# Fitting a minibinder to a TUDOR domain-containing protein

A surface made largely of loops poses an awkward chemical problem. Backbone groups lie beside greasy side chains, acidic and basic stretches share the site, and any polar group that a binder covers needs a partner to replace the water it loses. Here that surface belongs to a hypervirulence associated TUDOR domain-containing protein from Cryptococcaceae, and the binder is a helical miniprotein of 93 residues.

Target sequence: MSAPNKPLQLDPSQIYLQVSHSVSQPPPNPITKTGHQLRYVGQVGELEGEGVWQVIRPDGQVVKRGEEDWTKGEKSVVEEVKKLQGVKGVKVMPEVKQRPKRSEF

Starting binder sequence: SGGEEELSVDELENLMKKLNKIEELLEKKGRKYSPEYILEMLQMVGNRLGYIPYDYEEYDSEEEKYIANRNILERLRKIAEEKYRKALAKANQ

Predicted starting complex, target first:
């Protein structure tokens, strides 16, 4: 469990899902038909029912951004997670980038 | 990106409630919640709405971060309200 009032420490090179669910309890760590596992990381701030899940490859390694197999399998994994009991919505977390400082020219 | 999933009326209502919660946290004593903690929640809501705020700039002061969070919140609320209006119109077809 992350410390109170601190952002989750997410690795920008890795793939995470934000999952909305109808209960405070996160669902068990599911395994998809493609063999991907989801590992609960934590709740987003004070937003009850809004969690972050790390995506794990079938071989047990974390999924990294830009992997071709993930790009091809992403939609299938997301759709399967949406069907889990208690899940109300799923969205892949994008890579958050530092804002370009064009005004400093 | 374009082609974002279309959000239902119920989903948009939930997101607007979350924005109200974030606003409440922001308006409580700002030092109780770090700017980064608030930004994370804003980014999550933004991802669902199809607008992801960038992280703070390296040189942002704490005051600049607070102002940025308020500006982001206002932008997300406008986006959510516009999508809500469209979703209601579509649901009535």
């Amino acid at each position: 469990m992350s410390a109170p009032n601190k952002p989750l420490q997410l690795d920008p090179s890795q793939i995470y899902l934000q999952v909305s669910h109808s209960v405070s309890q996160p669902p068990p760590n599911p395994i998809t038909k493609t063999g991907h596992q989801l590992r609960y990381v934590g709740q987003v701030g004070e937003l009850e029912g809004e969690g972050v899940w790390q995506v794990i490859r079938p071989d047990g390694q974390v999924v990294k951004r830009g992997e071709e197999d993930w790009t091809k399998g992403e939609k299938s994994v997301v759709e399967e997670v949406k069907k889990l009991q208690g899940v109300k919505g799923v969205k892949v977390m994008p890579e958050v980038k530092q804002r370009p400082k064009r005004s400093e020219f | 990106s374009g082609g974002e999933e279309e959000l239902s009326v119920d989903e948009l209502e939930n997101l607007m409630k979350k924005l109200n919660k974030i606003e409440e946290l922001l308006e409580k004593k700002g030092r109780k919640y770090s700017p980064e903690y608030i930004l994370e929640m804003l980014q999550m809501v933004g991802n669902r709405l199809g607008y992801i705020p960038y992280d703070y700039e390296e040189y942002d002061s704490e005051e600049e971060k607070y102002i940025a969070n308020r500006n982001i919140l206002e932008r997300l609320r406008k986006i959510a309200e516009e999508k809500y209006r469209k979703a209601l119109a579509k649901a009535n077809q």

All structures and outcomes here are computed by a predictive model, not measured. Every mutation is in the binder, and each variant is compared with the reference, the best design so far.

## 1. Positions 40 and 57

The first variant has glutamine in place of Glu40 and tyrosine in place of Glu57. Glu40, on the binder's second helix, rests against target Pro7, Leu8 and Val44 and hydrogen bonds to the Leu8 backbone. Glu57, in the following loop, grazes target residues 98 to 100.

When introduced into this binder, the pair improves predicted binding, and the variant becomes the reference. Gln40 keeps the old contacts without the charge, which may suit its nonpolar surroundings. Tyr57 lies against target Arg99 and Pro100 and hydrogen bonds to the Pro100 backbone. Either mutation could account for the gain.

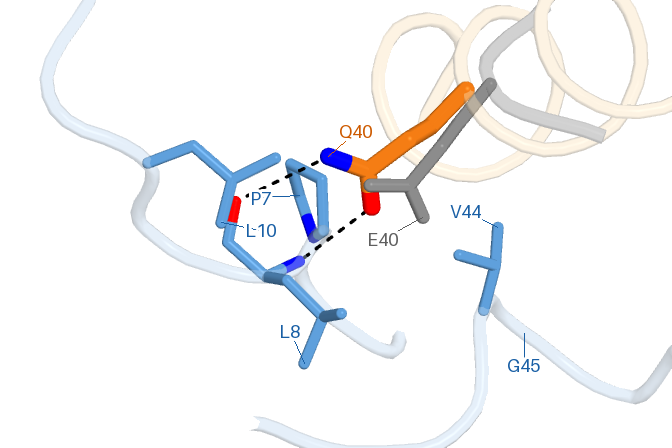
Glutamine in place of Glu40 near target Pro7, Leu8 and Val44, with the old side chain gray, the new one orange and target residues blue. Throughout, dashed lines are the polar contacts of just the one model drawn; the text counts only contacts that most of the models share.

## 2. Positions 25 and 47

This variant has valine in place of Leu25 and glutamate in place of Asn47. Leu25, on the first helix, touches target Glu46. Asn47, on the second, hydrogen bonds to target Gln18 and the Val92 backbone and contacts Lys91 and Pro94.

The mutations probably leave the binder holding the target less tightly in the model, so neither is kept. Val25 still reaches target Glu46, but Glu47 forms neither hydrogen bond and touches only Gln18. An amide both donates and accepts hydrogen bonds, whereas a carboxylate only accepts, making position 47 the likelier cause.

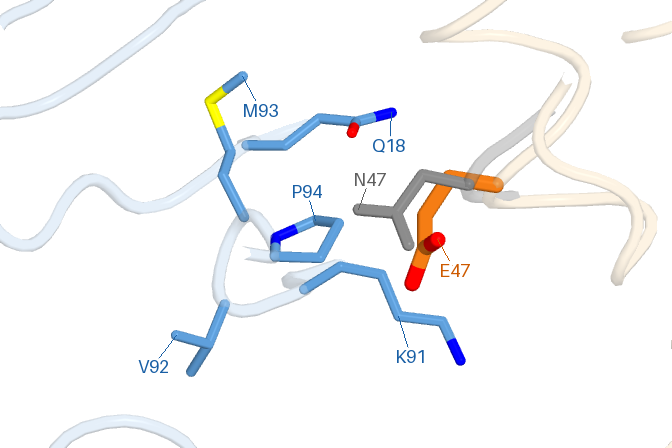
Glutamate in place of Asn47, with target Gln18, Lys91, Val92 and Pro94.

## 3. Positions 54 and 58

Two loop mutations put lysine in place of Tyr54, which lies against target Lys97 and Pro100, and glutamine in place of Glu58, which skims target Gln98.

Against the reference, the variant ties on predicted affinity and is set aside. Lys54 finds no lasting partner in this basic stretch, while Gln58 hydrogen bonds to the backbone of target Arg99 and Lys101. A loss and a gain may cancel, or both may be unimportant.

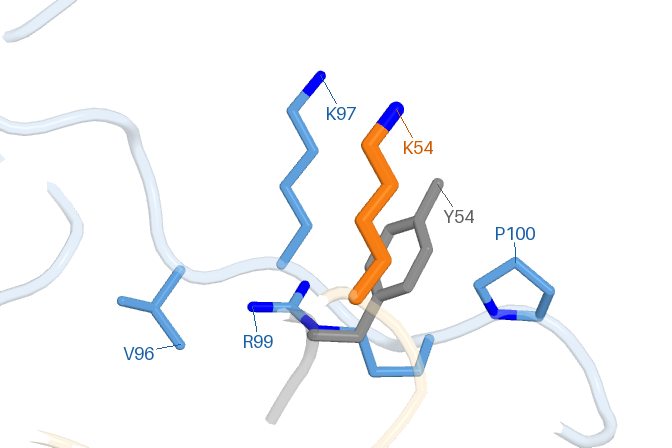
Lysine in place of Tyr54, with target Lys97, Arg99 and Pro100.

## 4. Positions 57 and 58

Next come phenylalanine in place of Tyr57 and serine in place of Glu58. The tyrosine contacts target Arg99 and Pro100, with a hydrogen bond to the latter's backbone, and the glutamate brushes target Gln98.

The pair is worth a look because it scarcely moves predicted binding; the reference stands. Phe57 keeps only the Arg99 contact, and Ser58 has no stable partner. The tyrosine's hydrogen bond therefore seems dispensable.

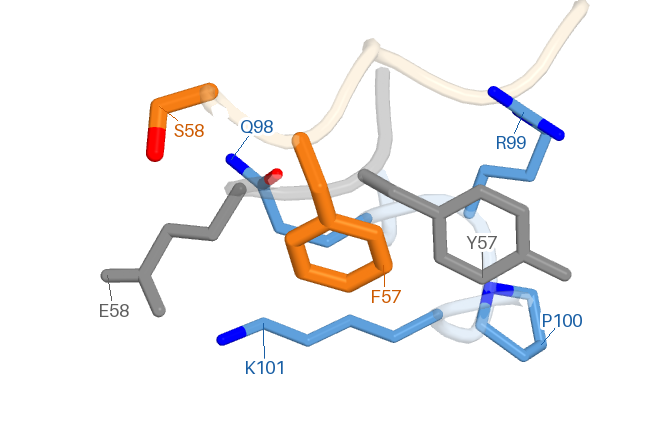
Phenylalanine in place of Tyr57 and serine in place of Glu58, beside target residues Gln98 to Lys101.

## 5. Positions 40 and 41

On the second helix, the variant has tryptophan in place of Gln40 and tyrosine in place of Met41. Gln40 hydrogen bonds to the target's Leu8 backbone, and Met41 nestles against target Val44, Gly45 and Leu47.

Together, these mutations severely impair predicted binding and are dropped. Trp40 keeps its neighbors but lacks the hydrogen bond. Tyr41 gains one to the target's Glu46 backbone, yet binder Lys21 and Leu25 stop packing against Glu46, and binder Glu36 leaves target Pro7. The bulky rings may prevent the helices from seating closely.

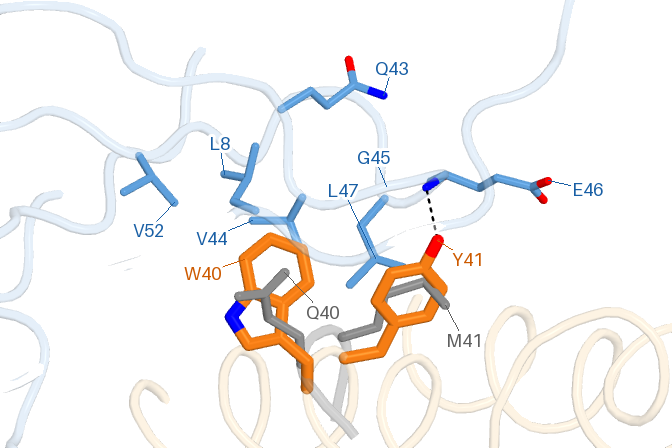
Tryptophan in place of Gln40 and tyrosine in place of Met41, near target Leu8, Val44, Glu46 and Leu47.

## 6. Positions 45 and 57

Here the mutations are arginine in place of Val45, a second-helix residue that just reaches target Leu47, and phenylalanine in place of Tyr57, which lies on target Arg99 and Pro100.

The pair probably leaves the binder binding far less tightly, according to the prediction, and is discarded. The model cannot place this variant on the target reliably, so there are no contacts to interpret. Since variant 4 tolerates Phe57, suspicion falls on Arg45, whose long, charged side chain may fit poorly beside the target's leucine.

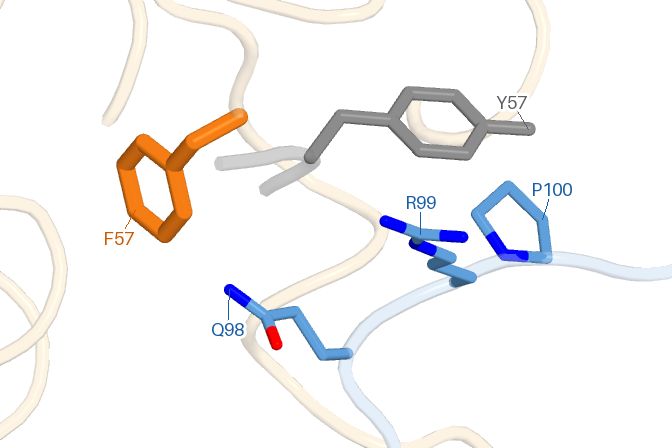
Phenylalanine in place of Tyr57 near target Gln98, Arg99 and Pro100, with the variant overlaid on the earlier design's pose.

## 7. Positions 32 and 57

This variant carries methionine in place of Lys32, a loop residue without a regular target partner, and tryptophan in place of Tyr57, the neighbor of target Arg99 and Pro100.

It ties with the reference on computed affinity and is not adopted. Met32 remains unengaged, while Trp57 contacts target Arg99 and Arg102. Aromatic faces pair well with arginine, which may explain why different rings serve here.

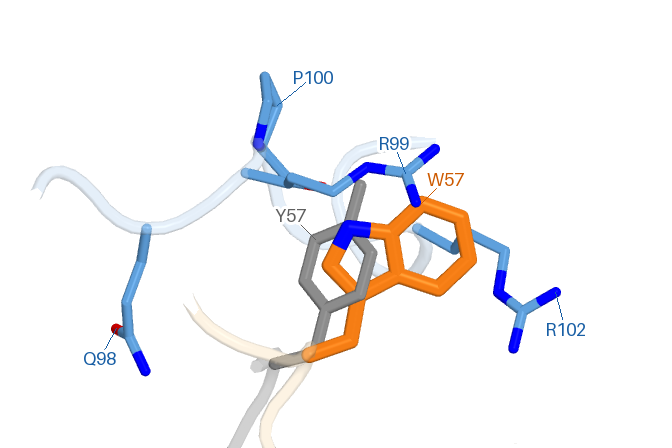
Tryptophan in place of Tyr57, with target Arg99, Pro100 and Arg102.

## 8. Positions 22 and 54

The mutations are valine in place of Ile22, which touches target Leu47 from the first helix, and alanine in place of Tyr54, which rests on target Lys97 and Pro100.

The variant is instructive because predicted binding hardly changes, leaving the reference in place. Both smaller side chains retain only glancing contact. Taken with variant 3, this suggests that the Tyr54 ring contributes little.

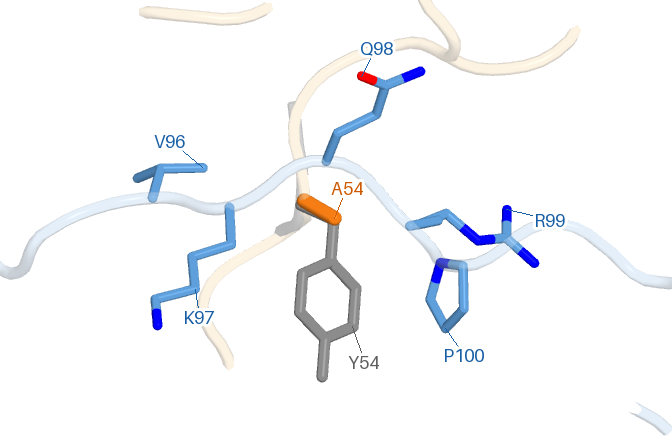
Alanine in place of Tyr54, beside target residues Val96 to Pro100.

## 9. Positions 25 and 41

Now the binder has isoleucine in place of Leu25, which touches target Glu46, and leucine in place of Met41, which contacts target Val44, Gly45 and Leu47.

Introducing the pair impairs modelled binding, and it is not retained. Ile25 keeps its contact, but Leu41 misses target Gly45, and binder Glu36 loses target Pro7. Unbranched methionine may follow this surface better than leucine does. However, both variants with a beta-branched residue at position 25 fare worse, so that mutation could also contribute.

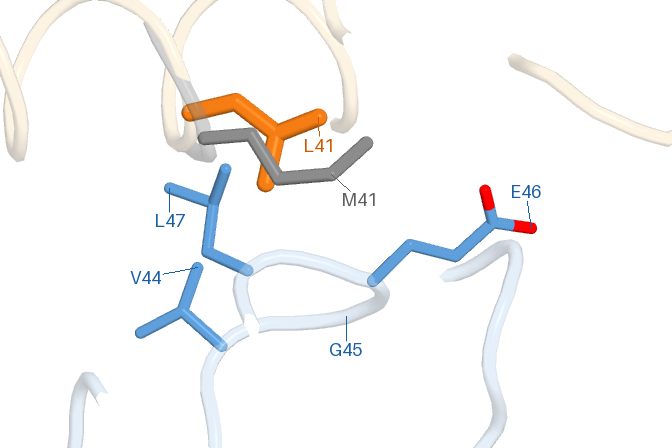
Leucine in place of Met41, with target Val44, Gly45, Glu46 and Leu47.

## 10. Positions 30 and 58

This variant puts proline in place of Gly30 and proline in place of Glu58, both in loops. Gly30 has no consistent target contact, and Glu58 only skims target Gln98.

The prolines probably leave the binder binding more tightly in the model, and this becomes the reference. Neither adds a contact itself. Nearby, binder Lys32 forms a salt bridge with target Glu46, Tyr33 settles against the same residue, and Ser34 makes a backbone hydrogen bond with target Asn5. Proline restricts the backbone and may hold a loop in a useful shape, though the two effects cannot be separated.

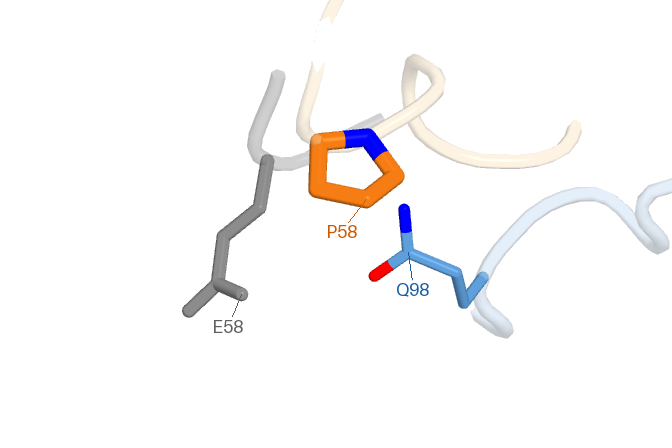
Proline in place of Glu58, beside target Gln98.

## 11. Positions 25 and 57

The next mutations are alanine in place of Leu25, which touches target Glu46, and phenylalanine in place of Tyr57. The tyrosine now contacts target Arg99 and Lys101 and hydrogen bonds to the backbone of Pro100, Lys101 and Ser103.

Against the reference, the variant draws level on predicted affinity and goes no further. Ala25 hardly reaches target Glu46, and Phe57 lies against target Arg99 and Arg102 without the hydrogen bonds. Neither the leucine's bulk nor the tyrosine's hydroxyl appears essential.

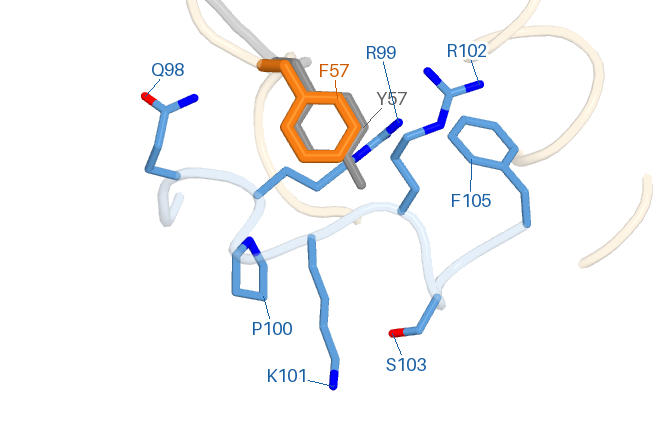
Phenylalanine in place of Tyr57, with target Arg99, Pro100, Lys101, Arg102 and Ser103.

## 12. Positions 40 and 55

This variant has tyrosine in place of Gln40, the partner of the target's Leu8 backbone, and phenylalanine in place of Asp55, a loop residue that makes a backbone-to-backbone hydrogen bond with target Lys97.

The pair deserves attention because it greatly impairs predicted binding; it is rejected. Both hydrogen bonds disappear, although Tyr40 keeps the old packing and Phe55 meets target Arg99. Binder Ser34 and Glu36 also lose their hold on target Asn5 and Pro7. The resemblance to variant 5 suggests that a ring at position 40 disturbs this corner.

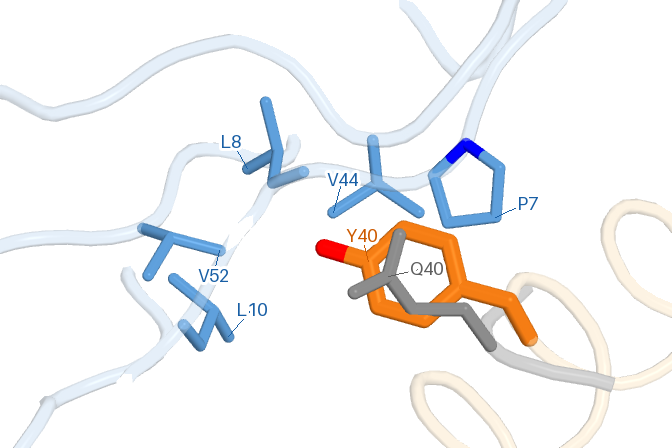
Tyrosine in place of Gln40, with target Pro7, Leu8, Leu10 and Val44.

## 13. Positions 31 and 58

Two loop mutations place tyrosine in place of Arg31, which has no settled target partner, and leucine in place of Pro58, which grazes target Gln98.

When introduced into this binder, they have no clear effect on predicted binding, and the reference stays. Tyr31 brushes target Pro4. Leu58 makes a backbone hydrogen bond with target Arg99, while the one between binder Asp55 and target Lys97 is lost. Position 58 apparently does not require proline.

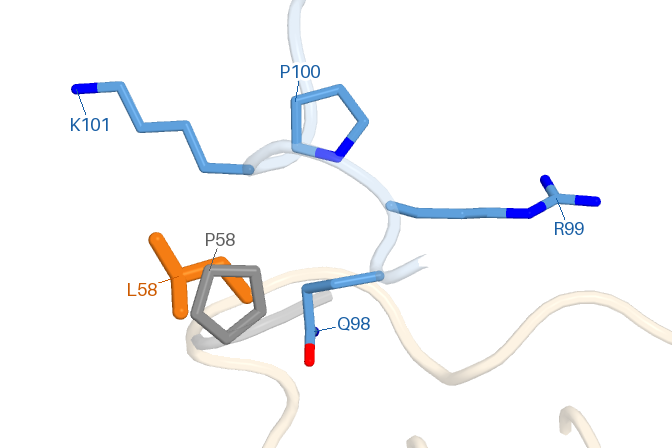
Leucine in place of Pro58, beside target residues Gln98 to Lys101.

## 14. Positions 18 and 55

Here the binder has phenylalanine in place of Lys18 and glutamate in place of Asp55. Lys18, on the first helix, touches target Leu47 and forms a salt bridge with target Glu50. Asp55 pairs its backbone with that of target Lys97.

The mutations probably leave modelled binding about as tight as before, and are not kept. Phe18 covers the same target residues without the salt bridge, so packing may substitute for charge. Glu55 preserves the backbone bond and adds contact with target Val96.

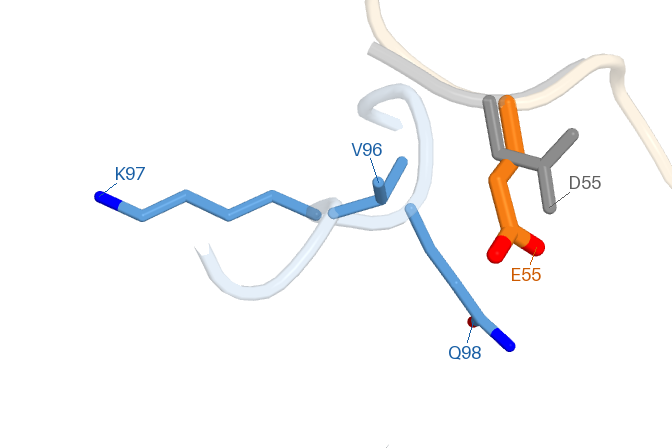
Glutamate in place of Asp55, with target Val96, Lys97 and Gln98.

## 15. Positions 43 and 44

On the second helix, the variant has leucine in place of Gln43 and valine in place of Met44. Gln43 touches target Val96. Met44 spreads across target Gln18, Val44, Leu47, Glu50, Val52 and Met93, and its backbone hydrogen bonds to Gln18.

The variant wins on predicted affinity and becomes the reference. Leu43 contacts target Pro94 as well as Val96, plausibly a better match for this nonpolar patch. The binder's Val44 keeps the hydrogen bond but touches only target Gln18 and Val44. Farther away, binder Asp60 gains a salt bridge with target Arg102, while the Lys32 salt bridge goes. The contacts do not reveal whether the valine helps or is merely tolerated.

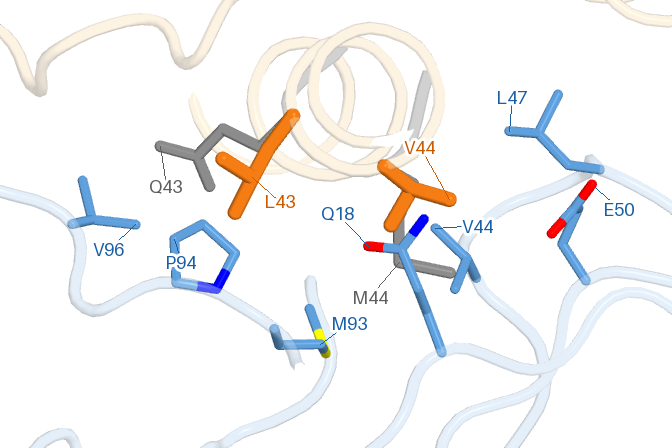
Leucine in place of Gln43 and valine in place of Met44, with target Gln18, Val44, Pro94 and Val96.

## 16. Positions 14 and 90

The mutations are aspartate in place of Asn14, on the first helix, and arginine in place of Lys90, on the third. Neither original residue holds a contact with the target.

The pair is informative because it does not noticeably shift predicted binding; the reference remains. Asp14 forms a salt bridge with target Lys88 but also approaches the like-charged Glu50, so attraction and repulsion may cancel. Arg90 stays out of the interface.

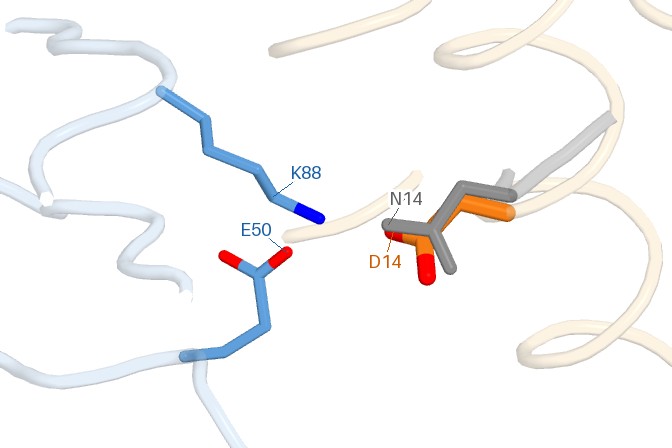
Aspartate in place of Asn14, with target Glu50 and Lys88.

## 17. Positions 11 and 55

This variant has glutamine in place of Glu11, which grazes target Lys88 from the first helix, and glycine in place of Asp55, the backbone partner of target Lys97.

Introducing them has no appreciable effect on computed binding, and neither is carried forward. Gln11 remains peripheral, and Gly55 loses the backbone bond. That bond thus seems optional, which points further toward Tyr40 as the problem in variant 12.

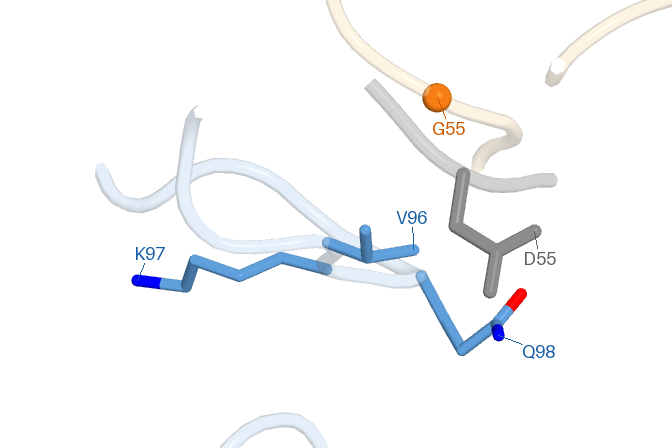
Glycine in place of Asp55, with target Val96, Lys97 and Gln98.

## 18. Positions 40 and 41

The variant has methionine in place of Gln40 and tyrosine in place of Met41. Gln40 contacts target Pro7 and Leu8 and hydrogen bonds to the Leu8 backbone, while Met41 lies along target residues 44 to 47.

The pair probably leaves the binder binding much less tightly in the model, and is discarded. Met40 touches target Leu8 and Leu10 but cannot supply the hydrogen bond. Tyr41 again bonds to the target's Glu46 backbone, while binder Ile22 loses target Leu47, and Leu25 and Tyr37 stop packing against Glu46. As in variant 5, the missing bond, crowding by Tyr41, or both may be responsible.

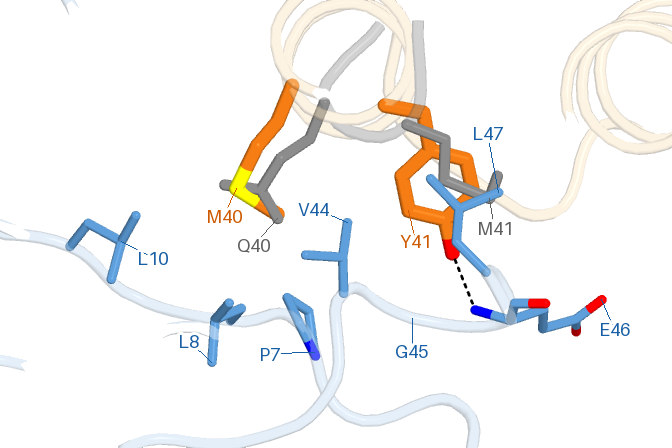
Methionine in place of Gln40 and tyrosine in place of Met41, near target Leu8, Leu10, Val44, Glu46 and Leu47.

## The resulting design

The best design is variant 15, which carries Pro30, Gln40, Leu43, Val44, Tyr57 and Pro58. Its predicted binding is far better than that of the starting binder, and its interface is modelled with confidence.

Final binder sequence: SGGEEELSVDELENLMKKLNKIEELLEKKPRKYSPEYILQMLLVVGNRLGYIPYDYYPYDSEEEKYIANRNILERLRKIAEEKYRKALAKANQ

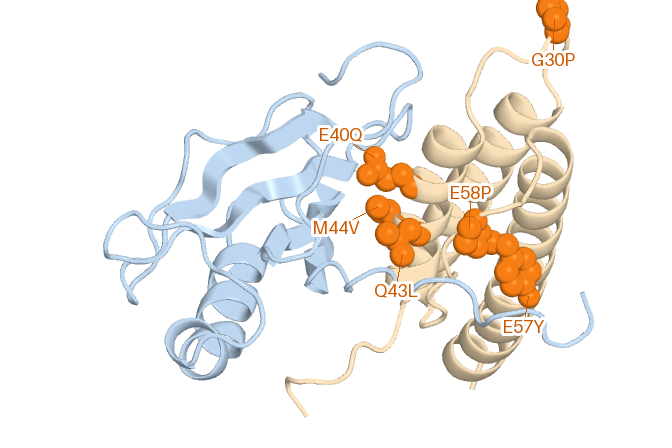
The whole final complex, with the target pale blue, the binder pale orange and side chains that differ from the start as orange spheres.

## What this target wants from a binder

The predictions favor an interface centered on the binder's second helix, although paired mutations make each assignment an inference. Position 40 suits a glutamine that hydrogen bonds to the target's Leu8 backbone, and position 41 a flexible methionine along target residues 44 to 47. Position 47 suits an asparagine linking target Gln18 and the Val92 backbone. Leucine at 43, against target Pro94 and Val96, is favored together with valine at 44. Binder Tyr37 and Arg48 also contact the target, but their importance is untested.

The edges are more permissive. Tyrosine, phenylalanine and tryptophan all serve at binder position 57, beside target Arg99, and proline at 30 may help shape its loop. Positions 18, 22, 54, 55 and 58 accept changes with little predicted cost.

The predictions argue against bulky rings at binder positions 40 and 41, giving up the hydrogen bond at 40, arginine at 45 and glutamate at 47. More tentatively, they disfavor leucine at 41 and beta-branched side chains at 25.